The starting design is a 120-residue nanobody (VHH) that sits against a largely helical face of its target, a DUF86 domain-containing protein from Cyanobacteriota. All structures and outcomes described here come from computation, not from experiment.

Target sequence: MITDRDRQSLVDIINSITLAGEYLQHKSQADFEQDPILQDAIIRRIEIVGEAAARLSETARNEMQAVSWKQIIGMRNIMIHQYDRVDLQLVWDTVTQAFPRLIQSLQPYL

Starting design: EVQLVESGGGLVQPGGSLTLSCAASGFTYRTLFMAWYRQAPGKKRELVAGITVGGFTQYDDSVKGRFTISRDNAKNSVYLQMNSLRAEDTAVYYCARLLLISPNELKFVWGQGTLVTVSS

The two are predicted to dock like this:
Amino acid sequence: MITDRDRQSLVDIINSITLAGEYLQHKSQADFEQDPILQDAIIRRIEIVGEAAARLSETARNEMQAVSWKQIIGMRNIMIHQYDRVDLQLVWDTVTQAFPRLIQSLQPYL
Amino acid sequence: EVQLVESGGGLVQPGGSLTLSCAASGFTYRTLFMAWYRQAPGKKRELVAGITVGGFTQYDDSVKGRFTISRDNAKNSVYLQMNSLRAEDTAVYYCARLLLISPNELKFVWGQGTLVTVSS
Repeated sequence: MITDRDRQSLVDIINSITLAGEYLQHKSQADFEQDPILQDAIIRRIEIVGEAAARLSETARNEMQAVSWKQIIGMRNIMIHQYDRVDLQLVWDTVTQAFPRLIQSLQPYL
Repeated sequence: EVQLVESGGGLVQPGGSLTLSCAASGFTYRTLFMAWYRQAPGKKRELVAGITVGGFTQYDDSVKGRFTISRDNAKNSVYLQMNSLRAEDTAVYYCARLLLISPNELKFVWGQGTLVTVSS
């Protein structure tokens, strides 16, 4: 059962995904890798996505089995982990590839 | 209330091309995602192509390299260019949008569909 609180978390996820995409509009991967301010802005959007996903009830996550919630909740940790370095390729792939797939995976529950 | 209207469907021979268009009418809040789905007789409706606000796309594997989704924000429209059409592409094609209706409400809205028939 997806509650109103769970729906609010889904809104936060999708808004942050959308903003990350907008920040990268008209940018190449090279542009992104040369711009630490843009990198920080994108990473903040990813953190918000992970935080919002973690707020989903266990019941809601179990109902939305088309979505790999474990991966989404752990995204930030994977990107900023060993040696406190950011994996810029993974960040780029997350926004440009994984986020469109996440929106599609959420469709049945919206 | 938002309405999505597809156009451009029709009968085409294998190997041919079609361009589908989808225009939004009525009052439209913020669009977060746009997509084309299709439904063949006796089958589930399935994603064909999607595009985010940032322009990042997703395609079903069966259409990669043949279909291209694009949008025109000035015309509030989304397009599907379909090339190298095959009989298996025969379906009713639906455009869809994910809208932010209010700060706490999302809605996935659908068009009425346009029939594409690929046949000799």

Residues are numbered sequentially along each chain, not by an antibody scheme. In the binder's CDR1, R30 forms a salt bridge with target E22, L32 lies against target I14 and T18, and F33 meets target I103. In CDR2, V53 and F56 cover target T18, G21, E22, L24 and T96, while T52 and Q58 gather around target P100. CDR3 uses L98, N104, L106 and F108 to reach target Q8, V11, I14, Q107 and L110. Framework residues L47 and W110 rest on target Q104 and Q107, respectively.

Each trial makes one or more replacements in the incumbent, the best binder so far, and is compared with it.

## Trial 1: F56V

F56V changes a CDR2 phenylalanine that lies against target G21, L24 and T96. The bottom line is far poorer predicted binding, and the starting design stays. The variant cannot be placed reliably on the target, so its contacts are unknown. Valine is probably too short to span the two helices that the ring reaches.

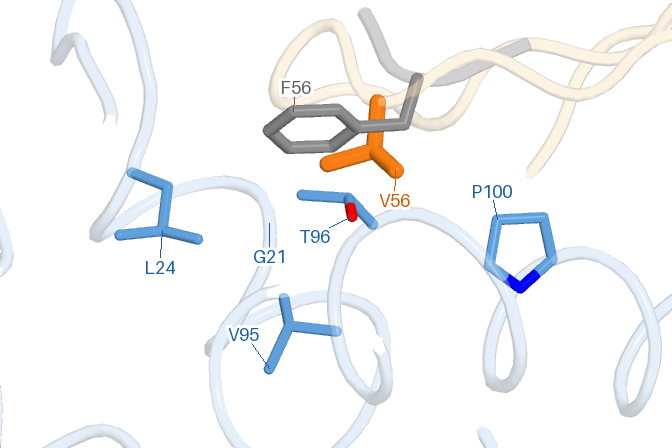
F56V near target G21, L24, V95, T96 and P100, with the old side chain gray, the new one orange and target residues blue. Only one of the repeated predictions is pictured each time, with dashes for its possible hydrogen bonds; some don't hold up in repeat predictions, and the text doesn't count them.

## Trial 2: F33V

F33V replaces the CDR1 ring that rests on target I103. According to the structural model, it greatly decreases binding, and it is dropped. No dependable binding arrangement emerges. Valine is still hydrophobic, which suggests that the size or flat shape of the ring matters here.

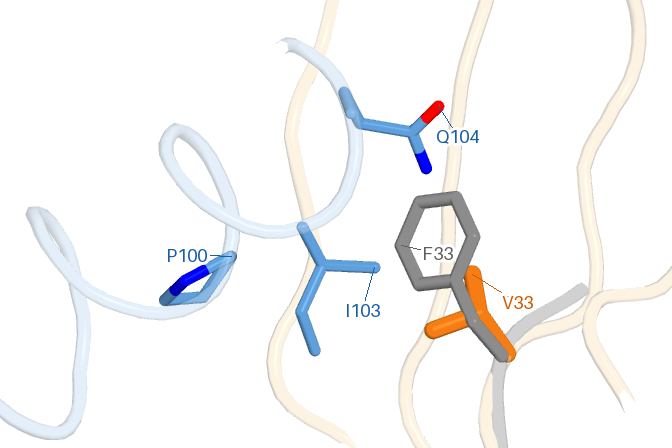
F33V near target P100, I103 and Q104.

## Trial 3: L32Y, G54R and F108Y

This trial combines L32Y, G54R and F108Y. Binder L32 contacts target I14 and T18, G54 skims target G21, E22 and Q25, and F108 leans on target Q107. Predicted affinity is severely compromised, and the incumbent stands. The model finds no convincing placement. All three side chains grow, so crowding is plausible, but no single replacement can be blamed.

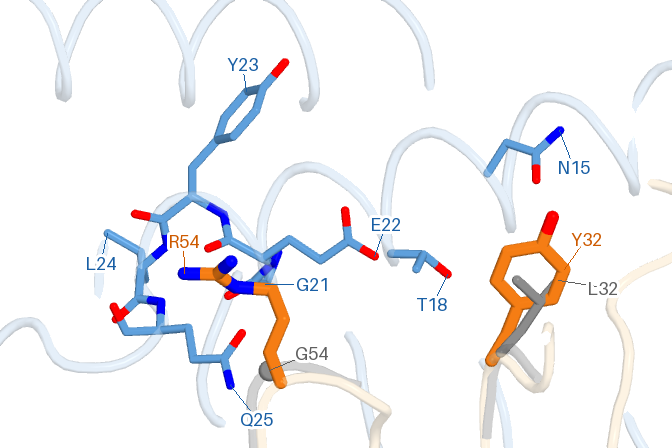
G54R and L32Y, laid onto the earlier design's pose, near target N15, T18 and G21 through Q25.

## Trial 4: V53K

V53K puts a positive charge in CDR2, where valine touches target T18 and E22. On balance, predicted binding is about the same, and valine stays. Lysine keeps both contacts and adds a salt bridge to target E22, while binder N104 loses its hydrogen bond and packing with target Q8. The gain and loss may offset each other.

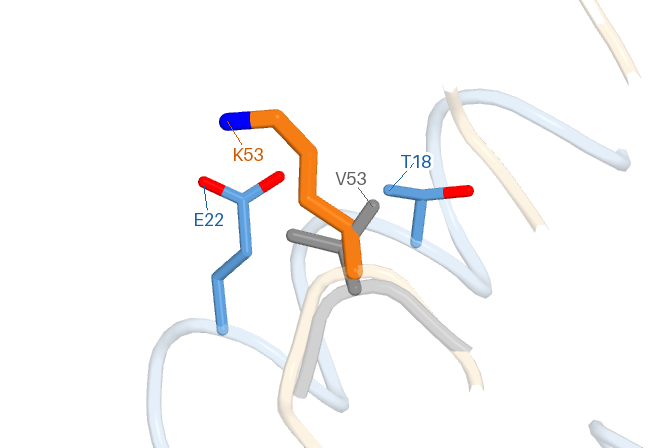
V53K beside target T18 and E22.

## Trial 5: Q58N

Q58N shortens a CDR2 amide side chain that contacts target P100 and R101. In the structural model it increases binding, and the variant becomes the incumbent. Asparagine retains both neighbours and forms a hydrogen bond with target Q104. Elsewhere, binder Y37 gains contact with target Q107, and binder N104 loses its packing against target Q8. The shorter side chain may hold its amide at a better distance for hydrogen bonding.

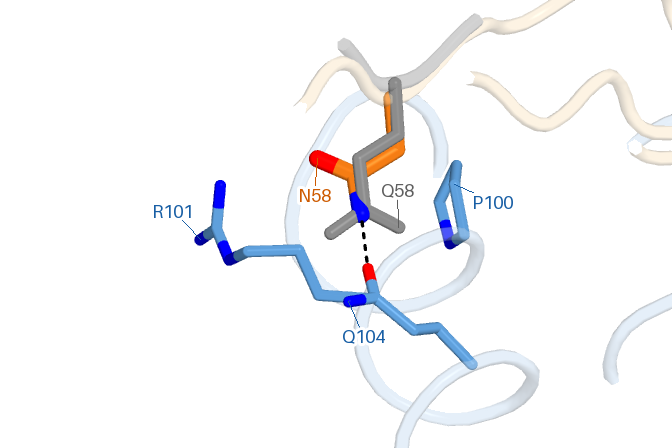
Q58N with target P100, R101 and Q104.

## Trial 6: V53R, T57W and N104T

The replacements are V53R, T57W and N104T. Binder V53 lies against target T18 and E22, T57 grazes target T96 and P100, and N104 lightly brushes target Q8 and V11. Expected affinity is compromised, and none is kept. Arginine adds a salt bridge to target E22, tryptophan remains peripheral, and threonine settles against target Q8. These contacts do not explain the decline.

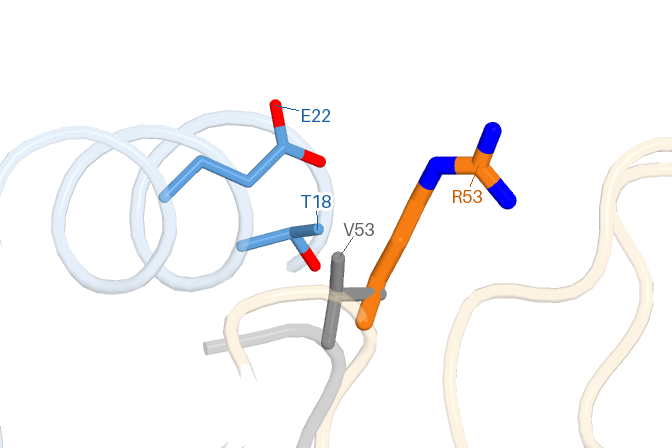
V53R beside target T18 and E22.

## Trial 7: V53P

V53P introduces proline at the CDR2 position facing target T18 and E22. The net prediction is poorer binding, so valine remains. Proline touches the same two residues. The cost may lie in the backbone, since proline restricts loop geometry and removes an amide hydrogen.

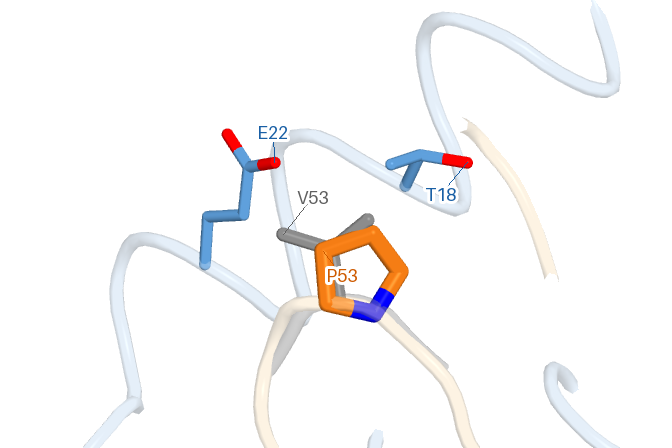
V53P beside target T18 and E22.

## Trial 8: T52I

T52I exchanges a CDR2 threonine resting on target P100 for a larger, nonpolar residue. According to the model, it increases binding, and it joins Q58N in the incumbent. Isoleucine still contacts target P100, so no new partner accounts for the gain. The surrounding target surface is hydrophobic and probably suits a hydrocarbon better than a hydroxyl, which is costly to remove from water.

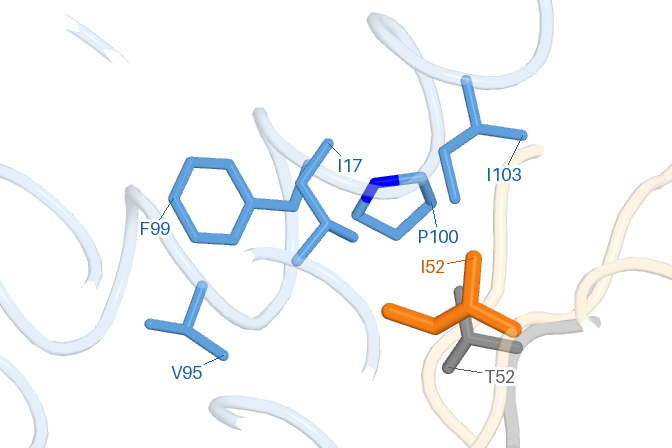
T52I among target I17, V95, F99, P100 and I103.

## Trial 9: F33T

F33T puts a small polar residue in place of the ring that now touches target I103 and Q104. Computed affinity is heavily compromised, and the replacement is discarded. Threonine keeps target I103 but loses Q104, and a new hydrogen bond from binder Y37 to target Q107 does not make up the difference. Together with F33V, this suggests that small branched side chains cannot fill the ring's space.

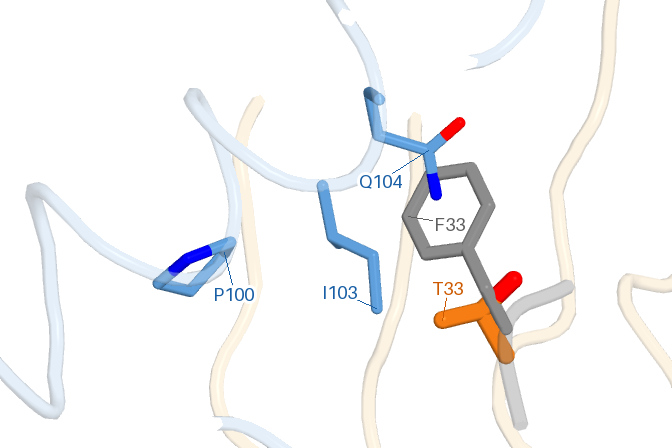
F33T near target P100, I103 and Q104.

## Trial 10: N58E

N58E brings a negative charge to the CDR2 position that contacts target P100 and R101. The bottom line is poorer predicted binding, and asparagine stays. Glutamate keeps target P100 and forms a salt bridge with R101. Binder L32 gains contact with target T18, while binder F56 loses target G21. Glutamate is as long as the original glutamine, so this position may prefer a shorter side chain even over a complementary charge.

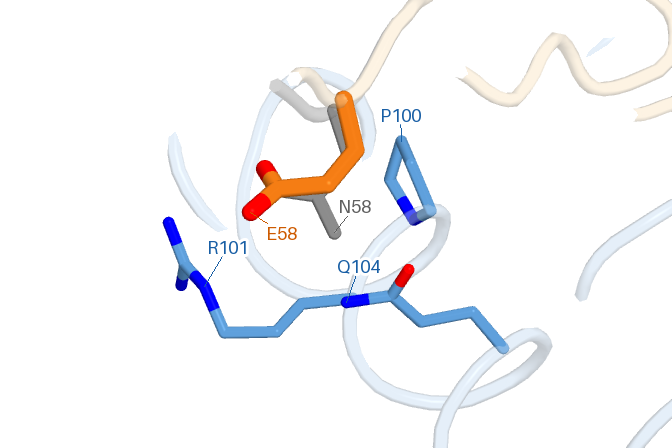
N58E with target P100, R101 and Q104.

## Trial 11: L32A

L32A trims a CDR1 leucine that lies against target I14. The structural model has it leaving binding essentially unaffected, so the incumbent is unchanged. Alanine only skims target I14, T18 and I103. Binder R30 gains a hydrogen bond to target N15, binder L100 reaches target I14, and contact with target G21 passes from binder F56 to V53. Neighbours appear to compensate for the missing bulk.

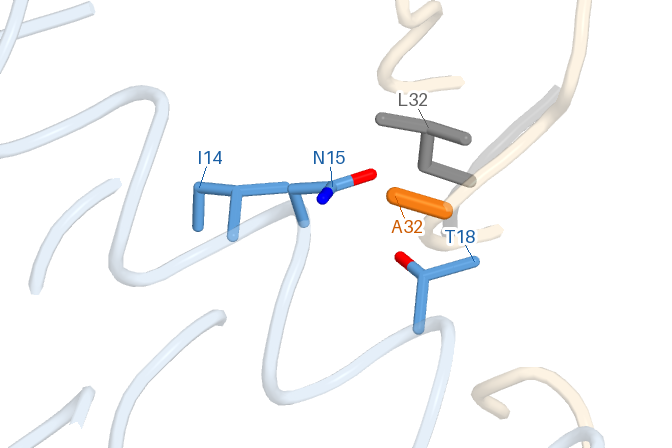
L32A near target I14, N15 and T18.

## Trial 12: F33Y, N104T and F108W

F33Y, N104T and F108W arrive together. Binder F33 touches target I103 and Q104, N104 hydrogen bonds to target Q8, and F108 rests on target Q107. Modelled affinity is compromised, and the set is dropped. Tyrosine retains only target I103, threonine touches Q8 without the hydrogen bond, and tryptophan covers Q107 and L110. Contact with target T18 shifts from binder V53 to L32. The cost cannot be assigned to one replacement.

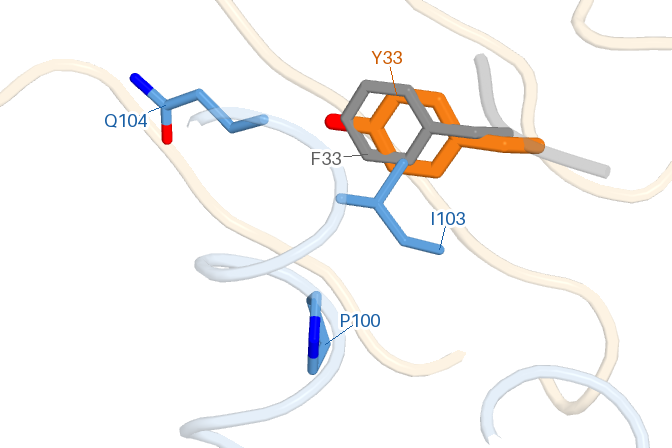
F33Y near target P100, I103 and Q104.

## Trial 13: N104T

N104T alone replaces the CDR3 asparagine that hydrogen bonds to target Q8. Overall, predicted binding is about the same, and asparagine is retained. Threonine loses the bond and merely grazes target V11. That bond therefore seems to contribute little, and the previous trial's decline more likely involves the aromatic replacements or the combination.

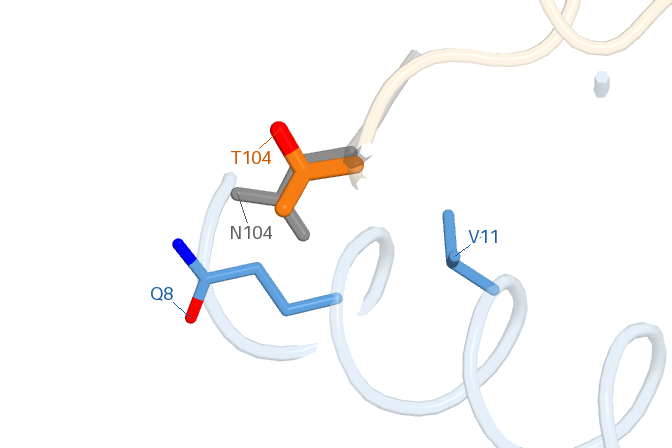
N104T near target Q8 and V11.

## Trial 14: L32A, F33Y and L106V

This trial joins L32A, F33Y and L106V. Binder L32 contacts target I14, F33 meets target I103 and Q104, and L106 lies on target V11 and I14. According to the structural model, the combination increases binding, and all three enter the incumbent.

Alanine makes only glancing contacts, tyrosine holds target I103, and valine keeps both of leucine's partners. Binder V53 shifts from target T18 to G21, which binder F56 releases, and binder L100 picks up target T18. Two smaller side chains may let the loops settle around a slightly larger ring. L32A was neutral alone and the other two are not isolated, so the credit belongs to the set.

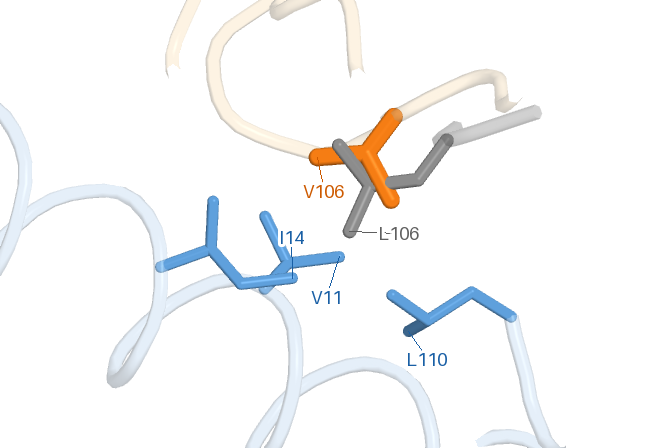
L106V with target V11, I14 and L110.

## Trial 15: L98D

L98D places a carboxylate in CDR3, where leucine touches target I14 and L110. Predicted affinity is compromised, and leucine stays. Aspartate hardly reaches either residue. Binder R30 gains a hydrogen bond to target N15, and R30 and A32 take over target T18 from L100, while binder F56 loses target V95. A short, charged side chain is probably a poor match for two hydrocarbon partners.

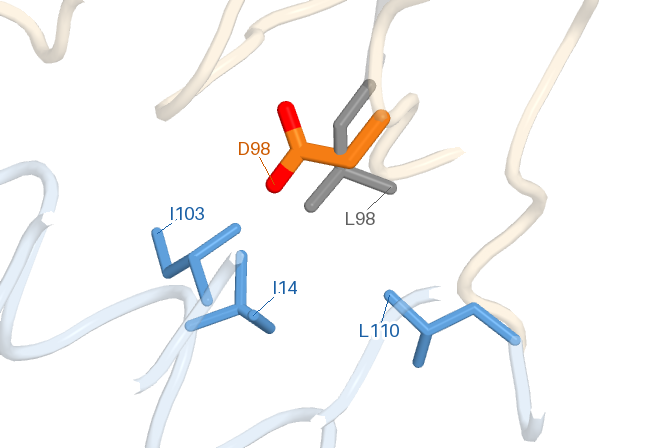
L98D near target I14, I103 and L110.

## Trial 16: P103S

P103S replaces a CDR3 proline in faint contact with target Q8, V11 and N15. The net prediction is that binding is largely unaffected, and the replacement is not carried forward. Serine makes a backbone hydrogen bond with target Q8, and binder F108 gains contact with target L110. Greater loop flexibility may cancel these gains, or bonds to Q8 may simply be worth little.

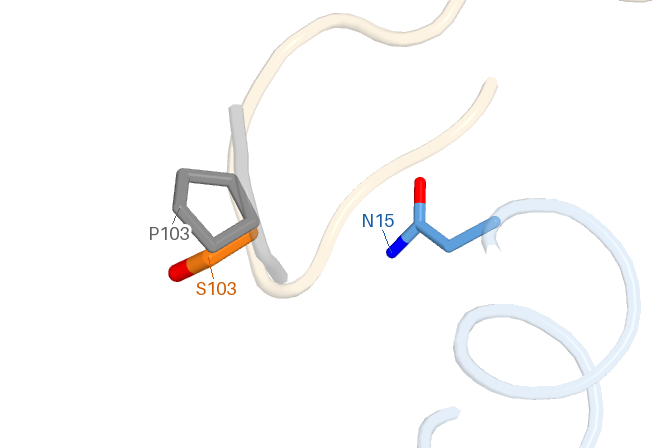
P103S near target N15.

## Trial 17: F56N, V106M and F108Y

The replacements are F56N, V106M and F108Y. Binder F56 now lies against target L24, W92, V95 and T96, V106 against target V11 and I14, and F108 against target Q107. In the model, the set sharply decreases binding, and the incumbent stands. Asparagine keeps only target T96, while methionine adds target L10 and L110 and tyrosine also reaches L110. Losing the ring's hydrophobic contacts is the likeliest cause, in line with F56V, although this trial does not isolate it.

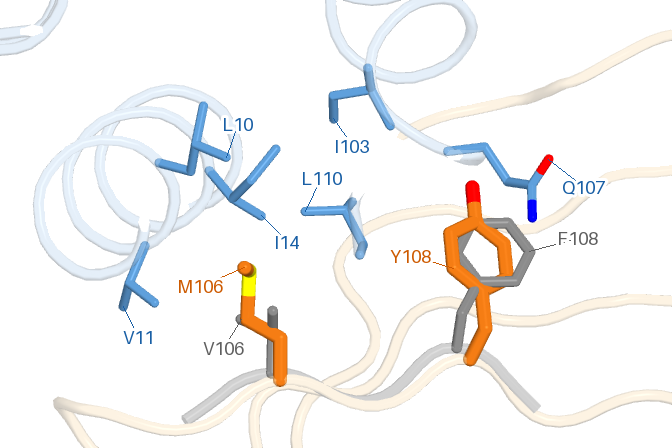
V106M and F108Y with target L10, V11, I14, I103, Q107 and L110.

## Trial 18: T57A

T57A shortens a CDR2 threonine that only brushes target T96 and P100. Expected affinity is essentially unaltered, and threonine stays. Alanine grazes target P100, and binder Y33 gains contact with target Q104. The threonine side chain probably does little at the interface.

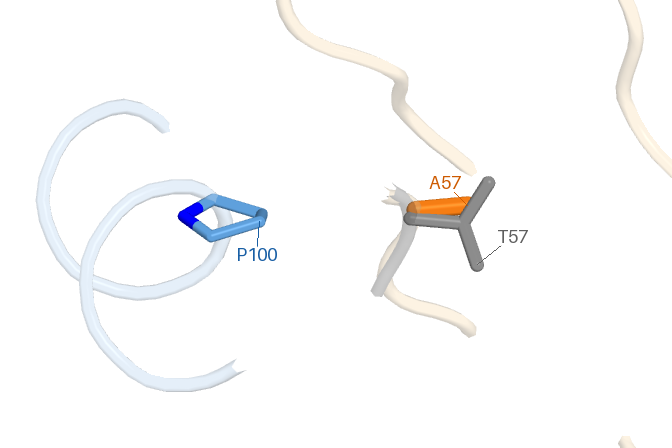
T57A near target P100.

## The resulting design

The best design is the incumbent from trial 14, carrying L32A, F33Y, T52I, Q58N and L106V. It is predicted to bind far better than the starting design, and its interface is modelled with confidence.

Final design: EVQLVESGGGLVQPGGSLTLSCAASGFTYRTAYMAWYRQAPGKKRELVAGIIVGGFTNYDDSVKGRFTISRDNAKNSVYLQMNSLRAEDTAVYYCARLLLISPNEVKFVWGQGTLVTVSS

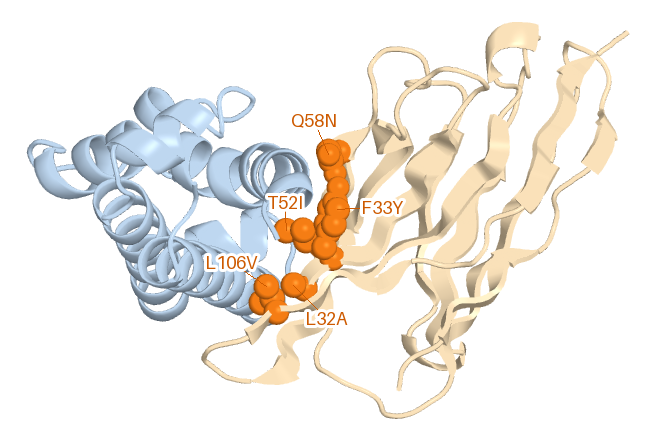
The whole final complex, with the target pale blue, the binder pale orange and side chains that differ from the start as orange spheres.

## What the target wants from a binder

The predictions favor aromatic rings at two binder positions: phenylalanine at 56, against target L24, W92, V95 and T96, and phenylalanine or tyrosine at 33, against target I103. Around target P100, they favor nonpolar isoleucine at binder position 52, which also reaches target I17 in the final complex, and a short, neutral asparagine at 58 that can hydrogen bond to target Q104. In CDR3, leucine at 98 suits target I14 and L110. Valine at 106 is favored in company with alanine at 32 and tyrosine at 33.

Binder positions 57, 103 and 104 each tolerate a small substitute without predicted gain. The salt bridge from binder R30 to target E22 is present in both the starting and final designs, but its value is untested.

The predictions argue against small side chains at binder positions 33 and 56, aspartate at 98, proline at 53, and enlarging 32, 54 and 108 together. No variant that adds a salt bridge to target E22 or R101 improves predicted binding, so a close fit to the hydrophobic surface of these helices appears to count for more than extra charge pairs.